The starting design is a helical minibinder of 93 residues, set against a YceI-like domain protein from Actinomycetes.

Target sequence: MEWKIDPAHSSVDFSVRYLVSTIHGRFTGLHGPVQLTDVADGETPELISFDAVFDADSFQTGVQARDHHIKGEEFLDTAAHPEAKVRLVSLAKDVPPKYLMTLELTLHGFTRTVDLVADTAGPVTDAFGVPRVGATATGRLKRSDFGVSAFQGFISDDVEFTVNVQAVPASVPDDQLPPAN

Starting binder: SSEAKKLADKAVREIEKAAKKSASSSKSLEEAFFDSLISFVLIFIGDDDEEDREMLEELEAERDDFSTLEEKKEFAREYLERFFEFLERKARR

Folding the sequences together gives this model.
Amino acid sequence: MEWKIDPAHSSVDFSVRYLVSTIHGRFTGLHGPVQLTDVADGETPELISFDAVFDADSFQTGVQARDHHIKGEEFLDTAAHPEAKVRLVSLAKDVPPKYLMTLELTLHGFTRTVDLVADTAGPVTDAFGVPRVGATATGRLKRSDFGVSAFQGFISDDVEFTVNVQAVPASVPDDQLPPAN
Amino acid sequence: SSEAKKLADKAVREIEKAAKKSASSSKSLEEAFFDSLISFVLIFIGDDDEEDREMLEELEAERDDFSTLEEKKEFAREYLERFFEFLERKARR
């Protein structure tokens, strides 16, 4: 059965260490089709595949001058690379309730596989009668693998990230979903 | 402070490394150094208040005041010491 990501309840969150602290940020606009198993009402569907996109220009850390600079040519160059892509490569059950997931991530024109540990939730019905499933998947990548390598003595190369997803049936009209703000 | 001096020295080395990677036939090492210095400061400075703007304005005003890489590095070391002290003060608020 085809489902779709709800961008208003989905995000790609990340953190990097700098100096003695951590910078947190996120990307938004995560959307795309999700294929789940067909199951009886009240049973938990399983993930078959997804192919999703998020807006690279949505990059934010809460400091406007920094965000503007990092979206520029020296770093993410979002004018030239406006979309990032996430595709499921493999999924395996780990020690329940966790799953081992491999994704293909395209960002800044570089494509790399990344490994994540995922937890799933739902299905639940929301206040408007819409069925929802969710997942949280966490992993680590090296920003240098995506061409963003400056100042490693001050900003860690390791980036921790979390993909948060809620999905609804594809039949739900987009105008019944909240805006992605 | 001695911590700010250590961080400034380290930062100048990292900025020079970044500048060497970005220098080209169309951008000298000296130009690339100052561009990398600005990039470093922009990553770590907030843009919400007058103090932040003053730190950036001070930096931009000095772009053309030094002709050699060693002069730019000495300026950068002194500026970045003050910058790290500035960041430390803001973190305490």

Every structure and effect on binding here is a prediction, plausible perhaps, but never measured.

The binder sits mainly on its first two helices. In helix 1, K10, A11, E14 and A18 line a target loop carrying F151 and F154. In helix 2, F40, I43 and F44 meet the same hydrophobic loop, while S39 and L42 rest on H69 of a target helix, and the backbone of I43 hydrogen-bonds to target R66. From here on, residues belong to the binder unless marked as the target's. Each step is compared with the parent sequence, the best design up to that point.

The first step, A11R/F40Y/I43V, is predicted to diminish binding sharply. The variant cannot be placed reliably, so only the old contacts offer clues. A11 and F40 lie against target F154, and I43 against target F75, F151 and I155. Adding a charge and a hydroxyl while shortening the isoleucine probably spoils this nonpolar fit.

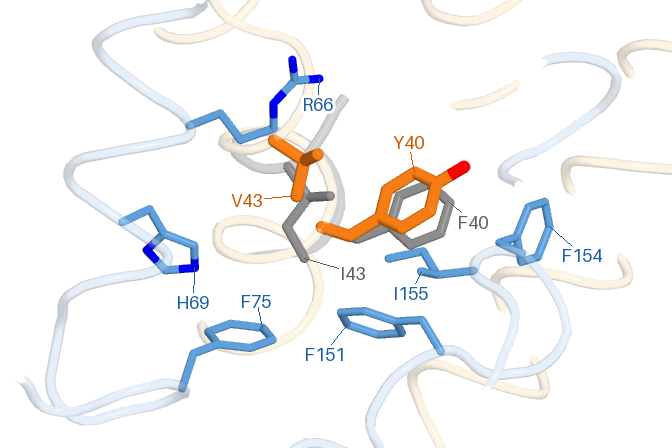
I43V and F40Y laid onto the parent's pose near target R66, F75, F151 and F154, with old side chains gray, new ones orange and target residues blue. Only one of the repeated predictions is pictured each time, with dashes for its possible hydrogen bonds; the discussion ignores those that don't recur across predictions.

A11G/G46D/F75W leaves predicted binding about where it was, and the parent sequence stays. Without its methyl group, position 11 only grazes target F154, which L7 now reaches. Position 46 remains at the fringe of target V63, and binder position 75 is off the interface. New hydrogen bonds, including one from S36 to target E74, may offset nonpolar contacts lost by I43, F44 and F84.

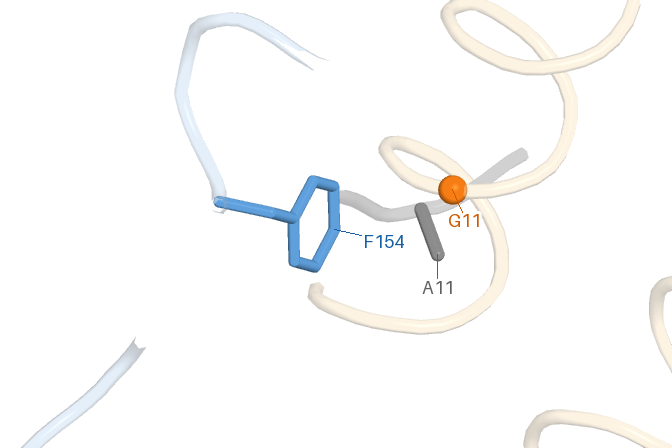
A11G beside target F154.

The calculation strongly disfavors I15W/S39Y/F84V and yields no dependable complex. In the parent, S39 hydrogen-bonds to target H69, F84 covers target L19 and F154, and I15 skims target F151. Large rings at 15 and 39 may crowd the interface, while valine offers less surface at 84.

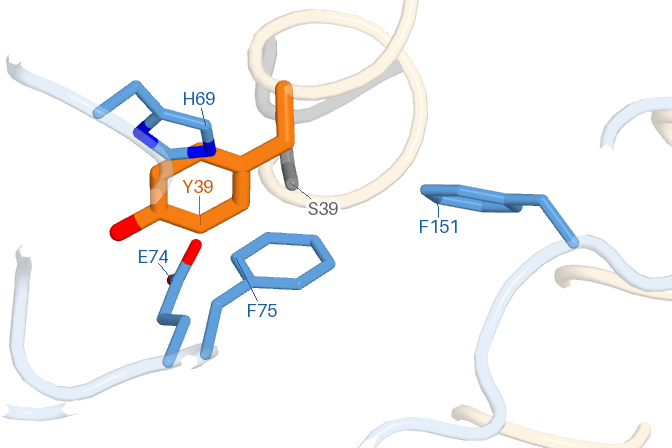
S39Y laid onto the parent's pose among target H69, E74, F75 and F151.

With S2E/D47E/D65K, computed binding is essentially unchanged, and the edits are not kept. Positions 2 and 65 do not engage the target. Glutamate, a methylene longer than aspartate, lets position 47 lean on target V63 and hydrogen-bond to the backbone of target Q64. Elsewhere, gains along helix 2 come with losses, such as the bond from K10 to target G153.

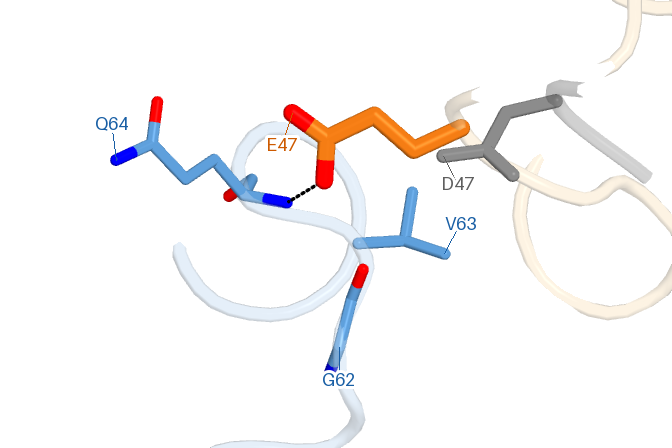
D47E near target G62, V63 and Q64, with the old binder laid onto the new pose.

A11G/S25R/D35H is predicted to boost binding and becomes the parent sequence. D35 had no lasting partner, whereas H35 rests against target H69. Removing a negative charge near target E74 may also help. S36 gains a hydrogen bond to that glutamate, I38 meets target H69, and L7 again reaches target F154, though K10 loses its bond to target G153. R25 makes no contact and A11G has already appeared in a neutral step, so D35H is the likeliest contributor, although it is not tested alone.

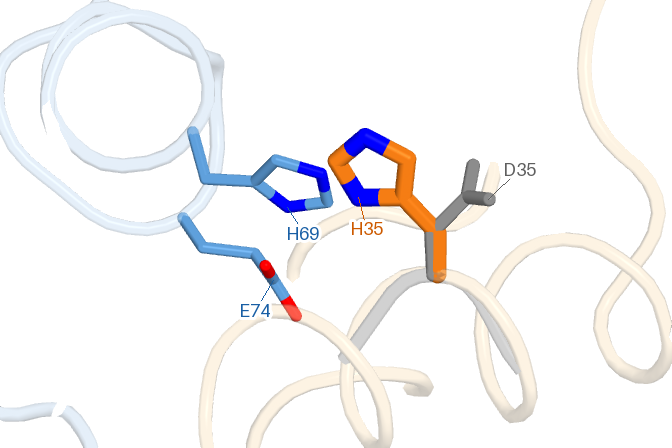
D35H near target H69 and E74, with the old binder laid onto the new pose.

Next comes A18R/S36H/F40G, which is heavily disfavored and leaves the binder's placement uncertain. Glycine deletes the ring that lay against target F151 and F154, histidine replaces the serine bonded to target E74, and arginine puts a long, charged chain where alanine met target F151. Any of these could be costly.

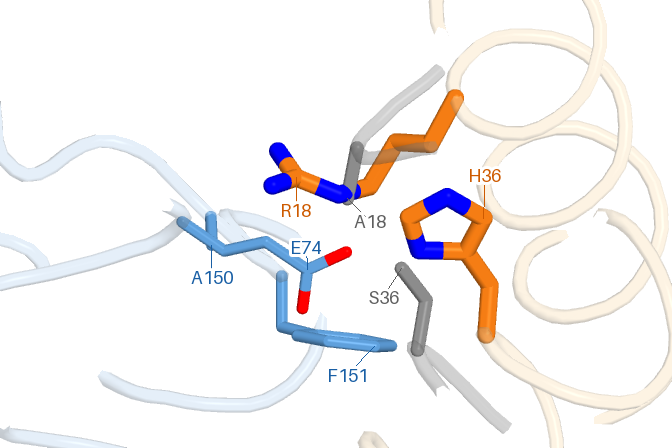
A18R and S36H with target E74, A150 and F151.

Predicted binding also falls steeply with A18I/S36K/S39R. Some new contacts look attractive: K36 forms a salt bridge with target E74, and I18 touches target E74 and F151. However, R39 lacks the serine's hydrogen bonds to target H69 and E74, and L42 slips off target R66. The salt bridge apparently cannot make up for disturbing this close polar fit.

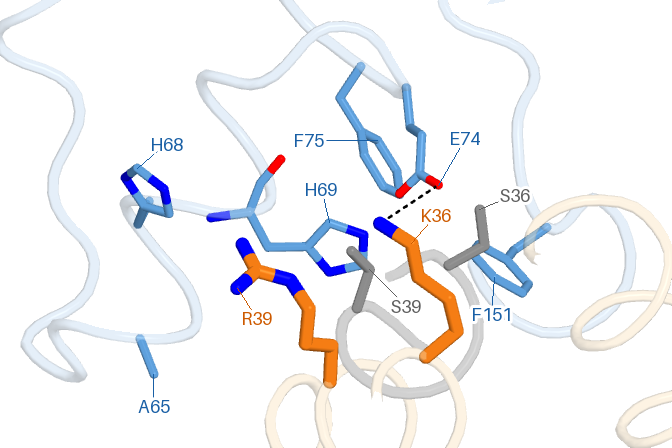
S39R and S36K around target H69, E74, F75 and F151.

I15E/L42K/I43Y is expected to diminish binding greatly, and no trustworthy arrangement emerges. In the parent, L42 lies across target A65, R66 and H69, I43 meets target Y18 and I155, and both bond to target R66 through their backbones. Charges at 15 and 42 probably suit these nonpolar positions poorly, and tyrosine may be too large at 43.

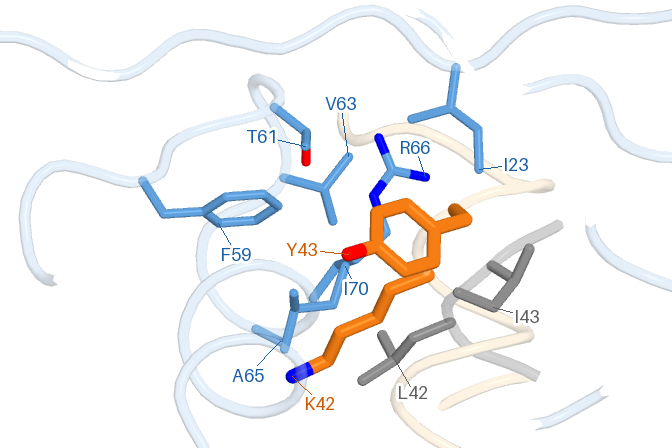
I43Y and L42K laid onto the parent's pose near target I23, A65, R66 and I70.

The step K27H/H35L/L42Y is strongly disfavored by the calculation. Y42 still touches target A65 and H69, but gives up both the side-chain contact and the backbone hydrogen bond with target R66. L35 loses the histidine's contact with target H69, and position 27 loses a faint one with target E73. A looser hold on the target helix is a reasonable explanation.

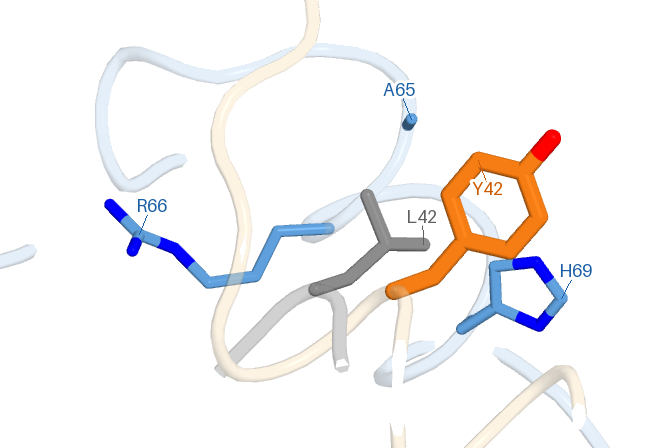
L42Y against target A65, R66 and H69.

G11Y/A18Y/S39Y brings a large drop in predicted binding, with no reliable structure to inspect. Each edit puts a bulky ring in place of a small residue: G11 beside target F154, A18 against target F151, and S39 bonded to target H69 and E74. The target's own side chains may already fill most of that space.

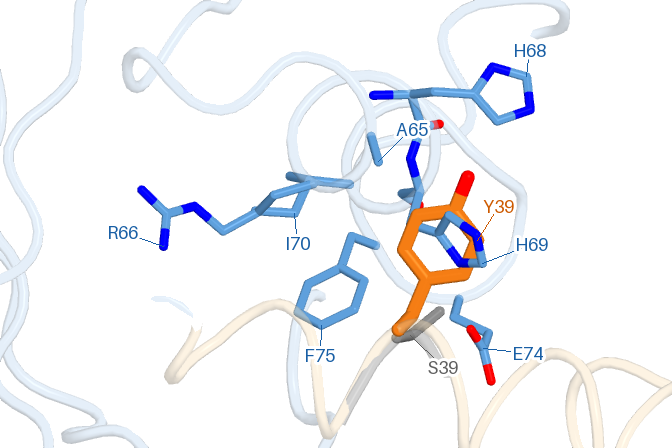
S39Y laid onto the parent's pose near target H69, I70, E74 and F75.

E14K/A18G/S22A is disfavored too, though less severely. K14 keeps the glutamate's contacts with target F151 and F154 and adds a hydrogen bond to the backbone of target Q152. Position 22 remains marginal. G18, however, no longer reaches target F151, and S39 loses its bond to target E74. Position 18 may need some nonpolar bulk.

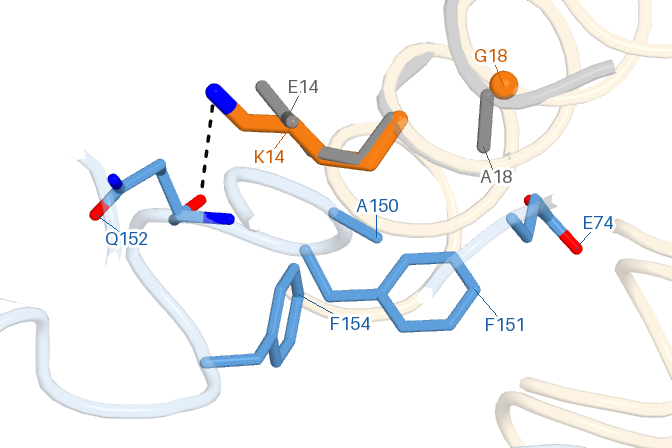
E14K and A18G near target E74, F151, Q152 and F154.

For A18N/H35Q/S39Q, the prediction is much diminished binding. N18 contacts target A150 and F151, and Q35 hydrogen-bonds to target H69. Q39 keeps a bond to target E74 but not to target H69, and S36 lets go of target E74. Other contacts appear, including a salt bridge from K27 to target E74, so the contacts do not readily explain so large a drop.

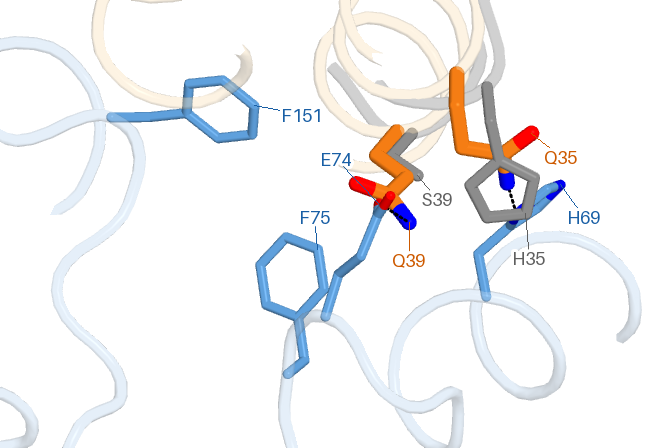
S39Q and H35Q with target H69, E74, F75 and F151.

The calculation weighs heavily against F40R/L42V/F44L. The binder shifts, with R40 pairing with target E74 and leaving target F154. V42 loses target R66, and the side chain at 44 moves from target Y18, L19 and F154 to target F151 and I155. K10 and E14 also come away from target F154, suggesting that the new arrangement sacrifices much of helix 1's grip on the loop.

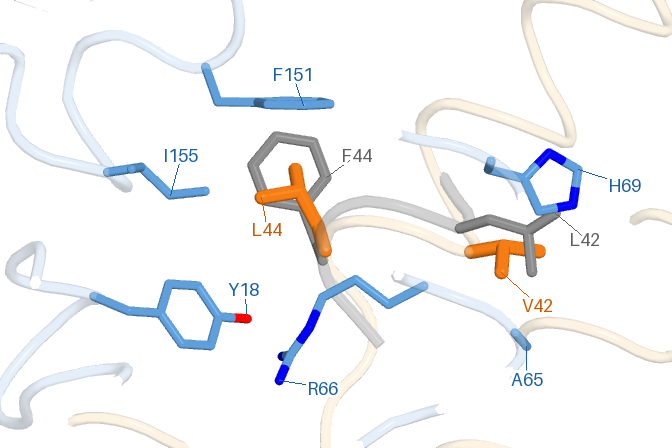
F44L and L42V near target Y18, R66, H69 and I155, with the old binder laid onto the new pose.

A18V/D47E/L56Y is favored by the calculation, and all three edits enter the parent sequence. Where alanine touched only target F151, valine also reaches target E74 and A150, plausibly filling a gap. Position 47 moves from target V63 to target G62, Y56 brushes target A65, and K10 regains its bond to target G153. The credit cannot be divided with certainty. The similar A18I appeared in a disfavored step, but there S36 and S39 changed as well.

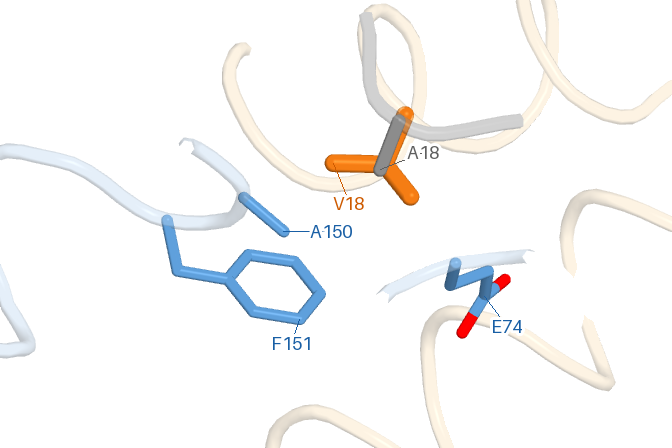
A18V among target E74, A150 and F151.

L42H/F44W/I45Y is predicted to diminish binding substantially. W44 keeps the contacts with target Y18 and L19, but positions 42 and 45 both lose their backbone hydrogen bonds to target R66. H42 bonds to target H69, while S39 loses its own bond there and H35 and I38 pull away. The damage seems to center on the target helix.

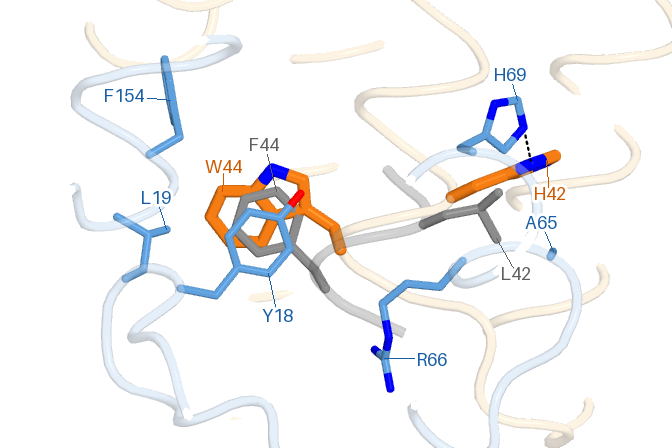
L42H and F44W with target Y18, L19, R66 and H69.

S22V/S26K/F40L boosts computed binding and is carried forward as the parent sequence. V22 extends the serine's contact with target E73 to target E74, while K26 has no stable partner. L40 holds target F151 and F154 as phenylalanine did, so an aromatic ring is not required. E14 and I15 now meet target F151, and E14 bonds to the backbone of target G153. Perhaps the smaller leucine lets helix 1 settle closer, although its effect cannot be separated from that of V22.

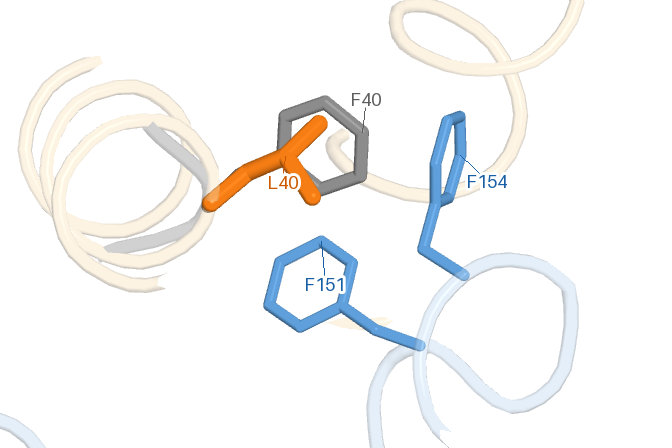
F40L against target F151 and F154.

H35Y/S36H/I43W is strongly disfavored, leaving the parent sequence in place. Y35 and H36 both touch target E74 but lose the hydrogen bonds their predecessors made to it. W43 retains the backbone bond to target R66 while trading target Y18 for target I70. V18 and V22 lose contacts, as if the larger rings were propping helix 1 away.

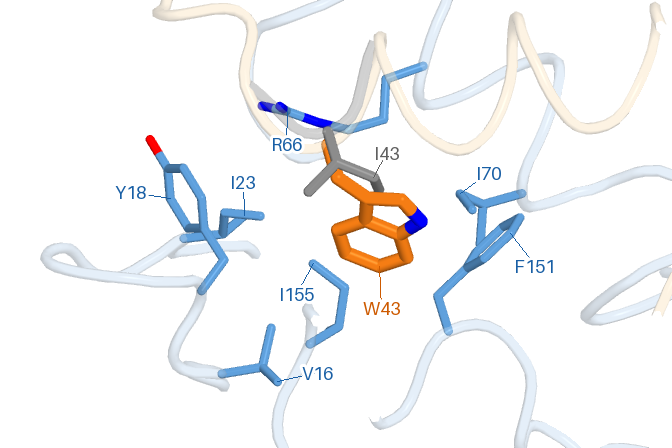
I43W among target Y18, I23, R66, I70 and I155.

The best design overall is therefore the one produced by S22V/S26K/F40L. It carries A11G/A18V/S22V/S25R/S26K/D35H/F40L/D47E/L56Y, has a confidently modelled interface, and is predicted to bind far better than the starting design.

Final binder: SSEAKKLADKGVREIEKVAKKVASRKKSLEEAFFHSLISLVLIFIGEDDEEDREMYEELEAERDDFSTLEEKKEFAREYLERFFEFLERKARR

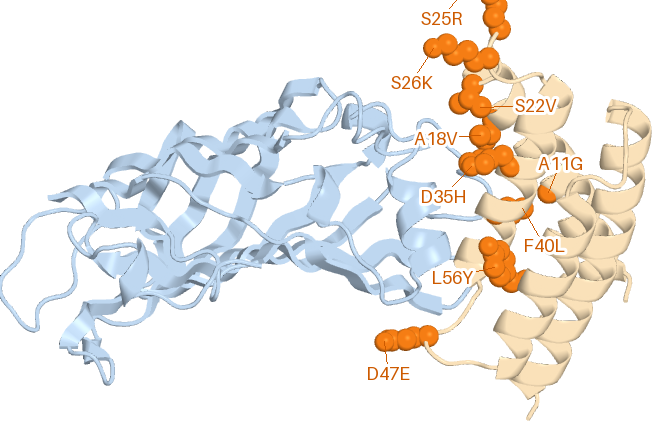
The final complex, with the target pale blue, the binder pale orange and side chains that differ from the start as orange spheres.

The predictions favor a binder that covers the target's aromatic loop while keeping close hydrogen bonds to target R66, H69 and E74. Since the edits always come in groups, preferences at single positions are inferences. Around target F151 and F154, they point to glycine or alanine at 11, a compact nonpolar residue such as valine at 18, and leucine or phenylalanine at 40, flanked by the long chains of K10 and E14. Valine at 22 extends this surface to target E73 and E74.

On helix 2, the calculations favor histidine at 35 and small, hydrogen-bonding serines at 36 and 39, facing target H69 and E74. L42, I43 and F44 supply the nonpolar fit, and the backbone at 42, 43 and 45 holds target R66. Every step that replaces S36, S39, L42, I43 or F44 is strongly disfavored, even when the replacement is chemically similar. The changes to avoid, by these predictions, are bulk at 11, 36 and 39, charge at 18, 40 and 42, and rings at 42 and 43, even when they bring a new contact or salt bridge.